# Tuning a nanobody against a GIY-YIG nuclease family protein

The target is a GIY-YIG nuclease family protein from Gammaproteobacteria, possibly a single domain of it.

Target sequence: MKPKKEPMPGFIYIFRNFLNNNLIKVGLSKDPIARKKQLHTTGTELPMTIYHVWHVNNMRLAEQAAHDILRGHRVNNRREFFEIAPLPHFNEFERTNYDVTSEFLYTLTGLIEDGWDYLEIQYREASPKELHDIHYQAK

The binder is a 116-residue nanobody, numbered sequentially rather than by an antibody scheme.

Starting sequence: QLQLVESGGGLVQAGGSMRLSCAASGSISDYFMGWHRQAPGKQRELVAAIEGDGTAYDDSVKGRFTISRDNTKNTVYLQMNSLKVEDTAVYYCARENGYTRPRLYWGQGTQVTVSS

In silico complex, binder last:
């Protein structure tokens, strides 16, 4: 079996913590809005916003590639959580300043996309309307 | 272009209360909205946030501050009770601009000064 060739379309999301500018979650979902709400309602104190969402042709392959690119950023024992500016390479200002961490995060998204280009994973940005329609119009 | 205008700051004695308002020139109903503050010599920090029905607060203000909004007036509020001298700062309203690598739009800020 060659699972990276099987279509498995869906979304890859980056969620960013409200209270910790340096903390992101990178995962897959068929409904990113529902996933964000689930994180808030399961007793997890993870107030997350949607930073970016891509539609991809293979969620599993795309997520694995993104996680591999971000391996050096991973929070210990938390598979899907990453620091934008990890120790020891960044000082306290770089790790906490909203604008600086946002610049670094923009760069990380570019690195993820470069990796998907190399692996020939098809992706596009997901529009806010598309995400809203999936979540709300499914009623 | 979105504009955010804060108002309601001023001088207040410790233990007092104050309500800040942030009027937006566009819709806020589907967006993350936040109040940040910057004390002298410190970095700007998030104080309170609201998205949909969900709210979050920095530990230093939990139980004392309440964020709320009125989507029909495109306005976000910060009710500040039991004010401390340490709450002295410029308070900024912010909104994220969407889901595609959002950045914060900032207001110009309103000064809150808490005297002992």
């Amino acid at each position: 079996m060659k699972p990276k060739k099987e279509p498995m379309p869906g979304f890859i999301y980056i969620f960013r913590n409200f209270l910790n500018n340096n903390l992101i979650k990178v995962g897959l979902s068929k409904d990113p809005i529902a996933r964000k709400k689930q994180l808030h309602t399961t007793g997890t104190e993870l107030p997350m916003t949607i930073y970016h969402v891509w539609h991809v042709n293979n969620m599993r392959l795309a997520e694995q590639a993104a996680h591999d690119i971000l391996r050096g950023h991973r929070v210990n024992n938390r598979r899907e959580f990453f620091e934008i500016a990890p120790l020891p390479h960044f000082n306290e200002f770089e790790r906490t300043n909203y604008d600086v961490t946002s610049e670094f995060l923009y760069t990380l998204t570019g690195l993820i996309e470069d990796g998907w280009d190399y692996l020939e994973i098809q992706y596009r940005e997901a529009s806010p309307k598309e995400l809203h329609d999936i979540h709300y119009q499914a009623k | 272009q979105l504009q955010l205008v804060e108002s309601g700051g001023g001088l207040v004695q410790a233990g007092g209360s104050m309500r800040l308002s942030c009027a937006a020139s566009g819709s806020i109903s589907d967006y993350f909205m936040g109040w940040h503050r910057q004390a002298p010599g410190k970095q700007r920090e998030l104080v309170a946030a609201i998205e949909g029905d969900g709210t979050a607060y920095d530990d230093s203000v939990k139980g004392r501050f309440t964020i709320s909004r009125d989507n029909t007036k495109n306005t976000v509020y910060l009710q500040m009770n039991s004010l401390k001298v340490e709450d002295t700062a410029v308070y900024y309203c912010a909104r994220e601009n969407g889901y595609t690598r959002p950045r914060l739009y900032w207001g110009q800020g309103t000064q809150v000064t808490v005297s002992s």

The site centers on a target strand, M48 to V53, and a hydrophobic loop patch made of F18, L19 and P47. The target's helices add K36, H40, Y98, D99 and P128, among others.

Every structure and outcome here is computed, and none comes from an assay. Each variant is made from the best design so far, the working design, and compared with it.

## Nonpolar contacts in the three CDRs

A56L enlarges a CDR2 alanine that rests against target F18 and P47. Set against the starting design, this variant is a weaker predicted binder. It has no reliable modelled placement, so crowding by the leucine is only a guess.

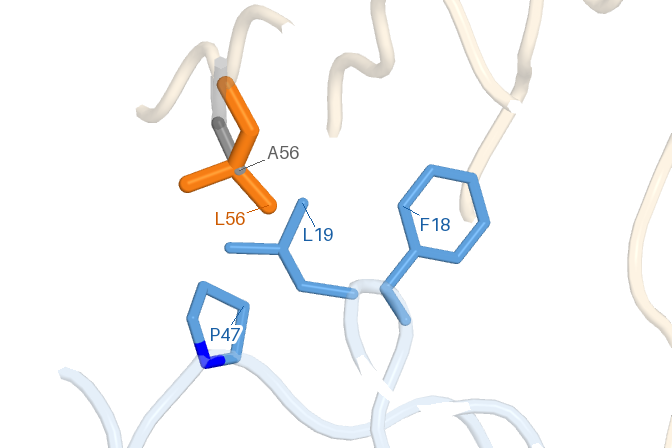
A56L beside target F18, L19 and P47, with the old side chain gray, the new one orange and target residues blue. Dashes in these pictures mark polar contacts in a single prediction; a bond that most other predictions lack is treated as absent in the text.

L104P replaces the CDR3 leucine that lies against target Y98. The predicted effect on binding is unfavorable. The complex is too uncertain to read, but proline has less reach and restricts the backbone, and either could disturb that contact.

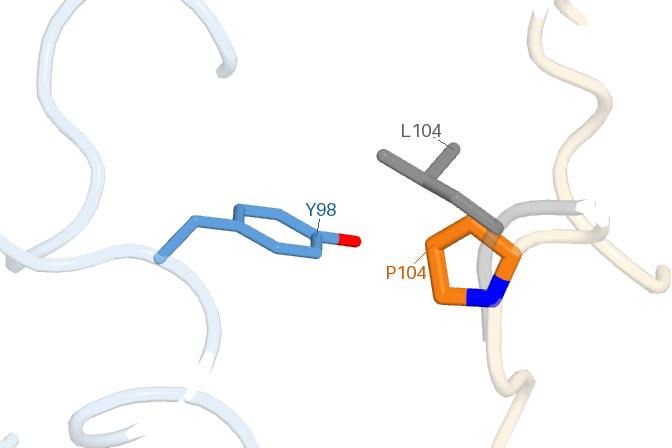
L104P with target Y98.

F32S removes a CDR1 ring that contacts target F18 and T49. The model reports impaired binding. No dependable pose emerges, though a small polar serine presumably cannot cover the surface that phenylalanine does.

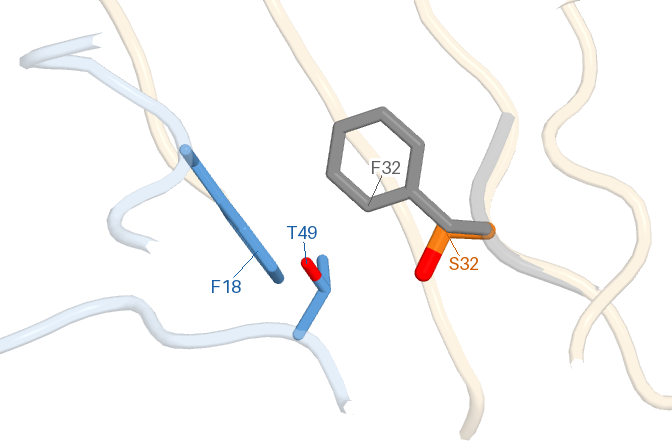
F32S laid onto the earlier design's pose, with target F18 and T49.

F32L swaps the same ring, beside target F18 and T49, for an aliphatic side chain. Put simply, the binder is expected to stick less tightly. Its placement is again uncertain, but the result suggests that hydrophobicity alone is not enough here.

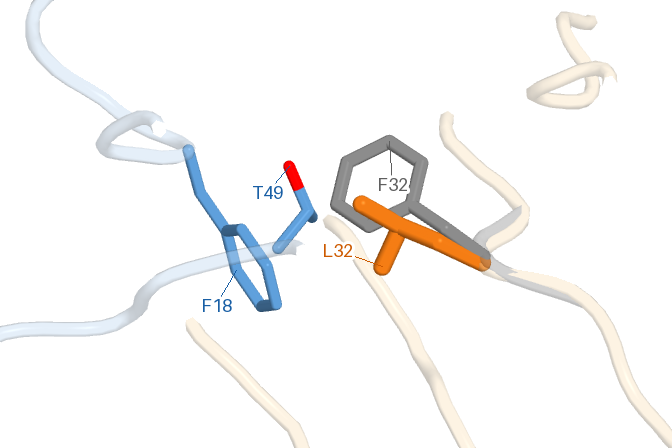
F32L overlaid on the earlier design's pose, with target F18 and T49.

L104I exchanges the leucine on target Y98 for its isomer. Carrying it, the binder is impaired in predicted binding. There are no trustworthy new contacts to inspect. Isoleucine branches closer to the backbone, so shape may matter at this position as well as size.

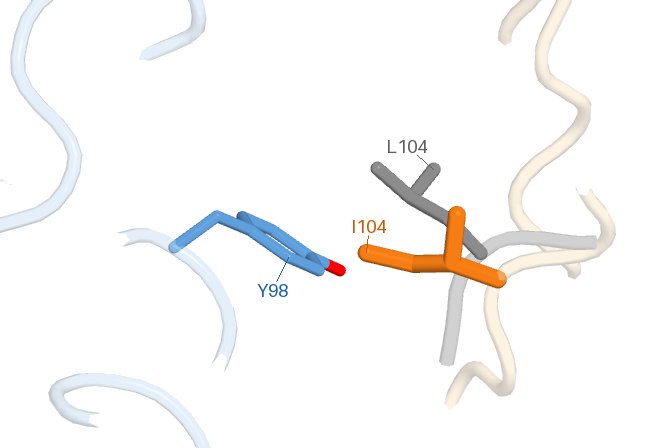
L104I laid onto the earlier design's pose, with target Y98.

## CDR1 and CDR2 around target H40 and P47

G54Y puts a ring on a CDR2 glycine that has no steady contact with the target. Relative to the working design, still the starting sequence, the modelled interaction is stronger. The tyrosine settles against target H40 and P47, and this added packing probably outweighs the loss of a hydrogen bond from binder R101 to target T109. G54Y is carried forward.

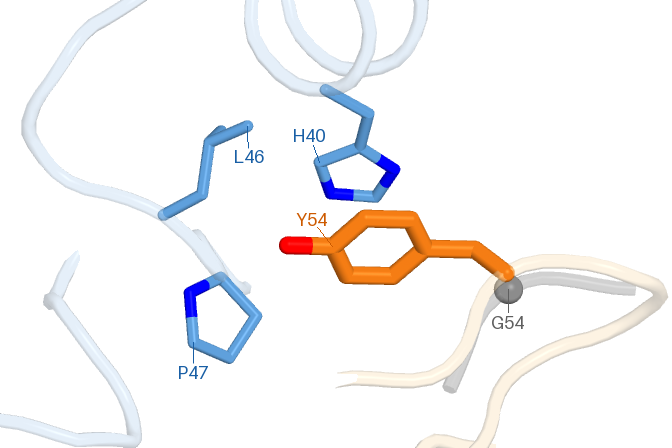
G54Y with target H40, L46 and P47.

F32A strips away the CDR1 ring, which now touches target F18, H40, P47, M48 and T49. Set against the working design, the variant is a far weaker predicted binder. It cannot be placed with confidence. A methyl group likely leaves most of that broad surface uncovered.

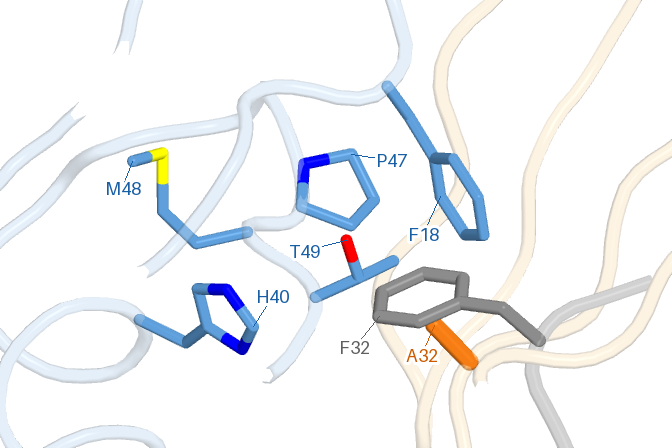
F32A with target F18, H40, P47, M48 and T49.

F32Y adds a hydroxyl to the ring covering those same target residues. The computed effect on binding is about neutral. Tyrosine keeps only target F18 and T49, while binder A56 gains target L19 and binder T100 leaves target H52. Taken with serine, leucine and alanine, this suggests that the aromatic ring is what matters. The working design keeps F32.

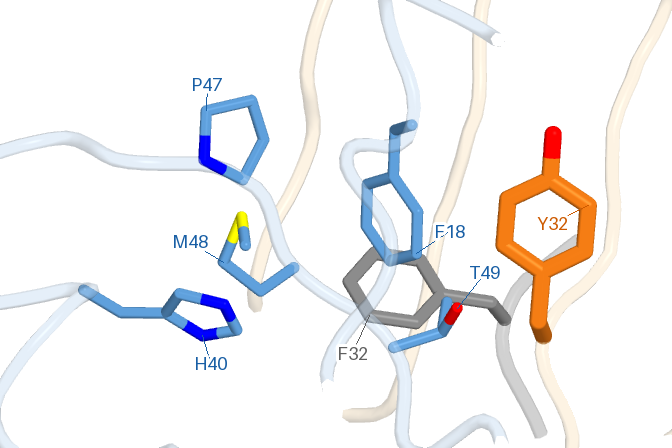
F32Y with target F18, H40, P47, M48 and T49.

## The target strand and nearby F18

P102S replaces a CDR3 proline that leans on target Y51. The model reports greatly improved binding. Serine keeps that contact and adds a backbone-to-backbone hydrogen bond with Y51. Proline has no amide hydrogen and little flexibility, so replacing it plausibly lets the loop pair better with the target strand. Binder Y99 also gains packing and a hydrogen bond with target H132, and binder R101 gains a backbone hydrogen bond to target H52, though binder T100 loses its contact there. P102S joins the working design.

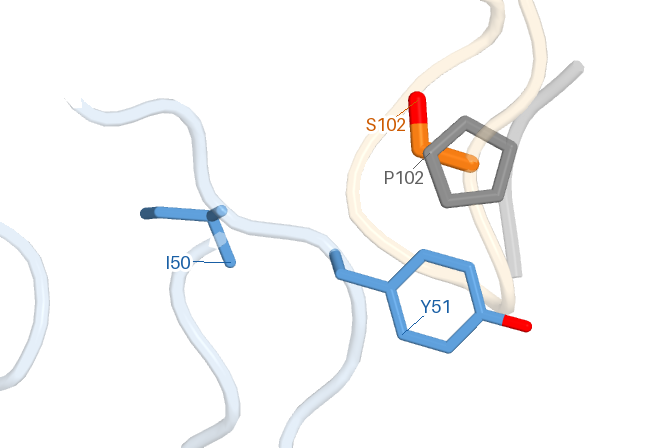
P102S with target I50 and Y51.

E96Y changes a CDR3 glutamate that only grazes target T49 and I50. In plain terms, the binder is predicted to stick far less tightly. The tyrosine reaches target F18, and binder Y99 gains a backbone bond with target I50. However, the backbone hydrogen bonds from binder S102 to target Y51 and binder R101 to target H52 disappear. The bulky ring seems to gain its contact by shifting the loop.

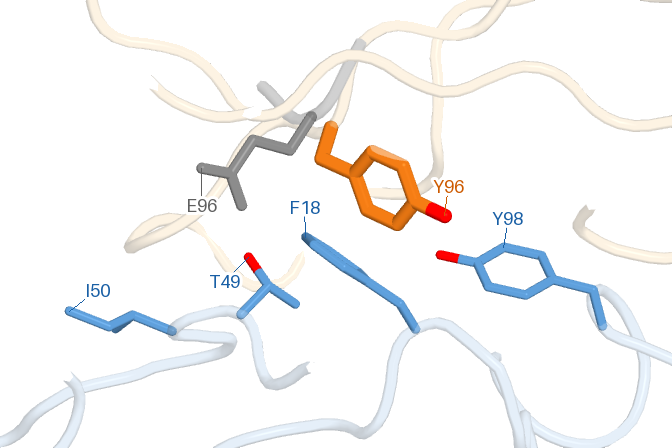
E96Y with target F18, T49, I50 and Y98.

G34F adds a ring at a CDR1 glycine with no consistent target contact. Carrying it, the binder improves on the working design in predicted binding. The phenylalanine meets target F18, and binder F32 picks up target K36, while binder Y54 lets go of target P47. The ring probably fills spare room beside F18. G34F is kept.

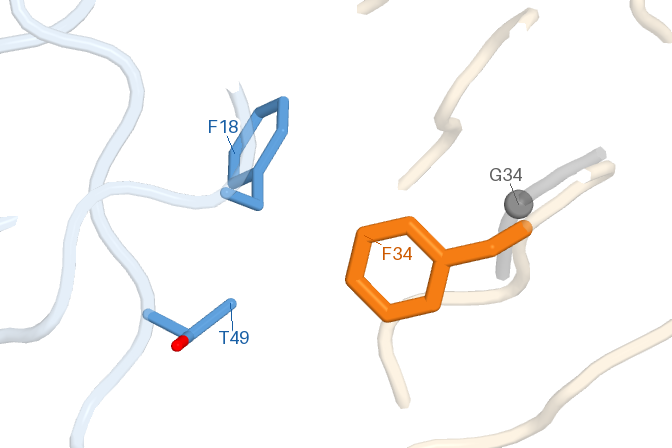
G34F with target F18 and T49.

S102H replaces the binder serine that contacts target Y51 and pairs with its backbone. Relative to the working design, the computed interaction is much weaker. Histidine only brushes Y51, without the pairing, and binder R101 loses its backbone hydrogen bond to target H52. An amide hydrogen is apparently not sufficient: the side chain may also have to be small for the backbones to meet.

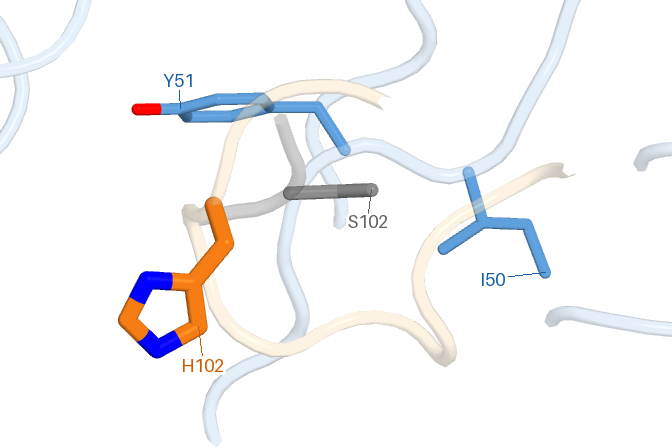
S102H with target I50 and Y51.

A56M lengthens the CDR2 alanine, which at this point touches only target F18. Against the working design, this variant is a much weaker binder in the model. Methionine contacts target F18 and L19, and some new contacts form elsewhere, but binder Q43 loses target F93 and its hydrogen bond to target T96. As may be true of leucine, the extra bulk could be pushing the nanobody out of position.

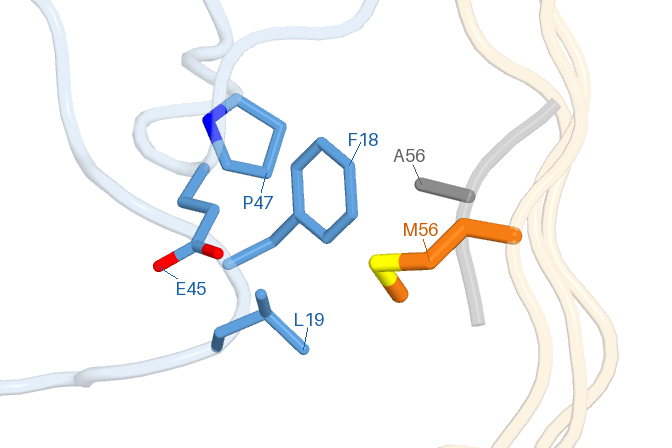
A56M with target F18, L19, E45 and P47.

## CDR3 against the target helices

Y99F removes the hydroxyl from a binder tyrosine nestled among target I33, I50, P128 and L131. The predicted effect is strongly unfavorable. The ring trades target I33 for H132, and the residue gains a backbone hydrogen bond to target H52, while binder S102 loses target Y51 altogether. The hydroxyl has no steady hydrogen bond to the target in the working design, so the contacts do not directly explain its value. It may help position the loop.

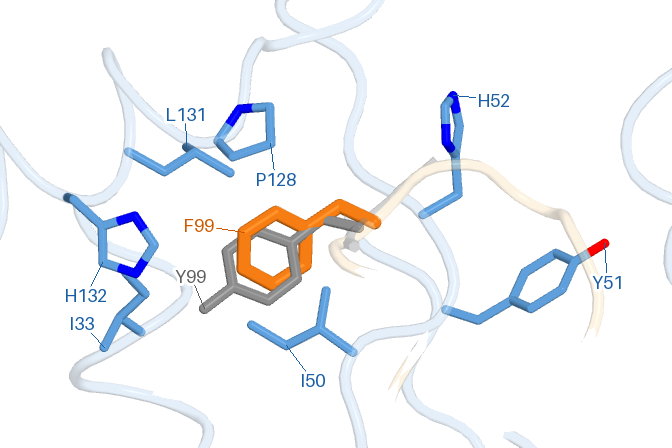
Y99F with target I33, I50, Y51, H52, P128, L131 and H132.

R103Y replaces a binder arginine that forms a salt bridge with target D99 and rests on target S102. The model reports severely impaired binding. Tyrosine merely skims target Y98, and binder R101 and S102 both lose their backbone pairing with target Y51. The charge pair likely helps hold CDR3 along the strand, which a neutral ring would do poorly.

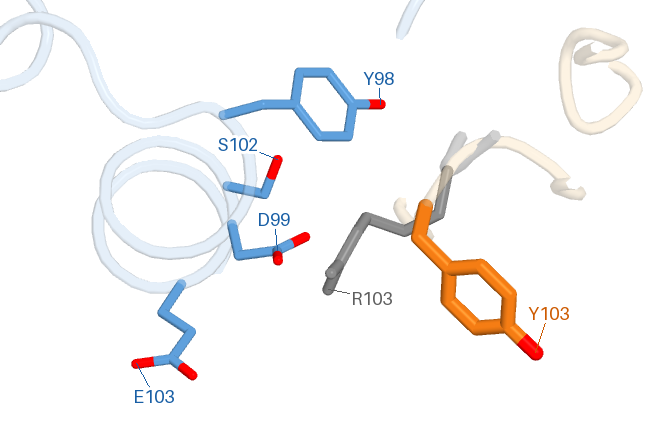
R103Y with target Y98, D99, S102 and E103.

## The interface as a whole

The best design is G34F/G54Y/P102S, which is predicted to bind far better than the start and has a confidently modelled interface.

Final sequence: QLQLVESGGGLVQAGGSMRLSCAASGSISDYFMFWHRQAPGKQRELVAAIEGDYTAYDDSVKGRFTISRDNTKNTVYLQMNSLKVEDTAVYYCARENGYTRSRLYWGQGTQVTVSS

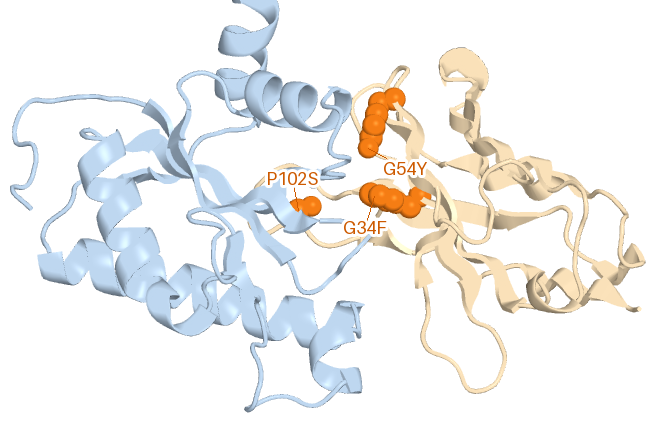
The whole final complex, with the target pale blue, the binder pale orange and the G34F/G54Y/P102S side chains as orange spheres.

Around target F18 and H40, the predictions favor aromatic binder residues: phenylalanine or tyrosine at 32, phenylalanine at 34 and tyrosine at 54, alongside a small alanine at 56. In CDR3 they favor a loop whose backbone pairs with target Y51 through R101 and a small serine at 102. That loop does best with glutamate at 96, tyrosine at 99, arginine at 103 facing target D99, and leucine at 104 against target Y98.

The modelled interface also includes salt bridges from binder E51 to target K36 and binder R101 to target E113, plus hydrogen bonds from binder Q43 to target T96 and N97. No variant tests those binder positions.

The predictions argue against losing the ring at binder position 32, adding bulk at 56, 96 or 102, placing proline at 102 or 104, or using isoleucine at 104. They also disfavor dropping the hydroxyl at 99 or the charge at 103. Be wary of any new side-chain contact that comes at the cost of backbone pairing with target Y51.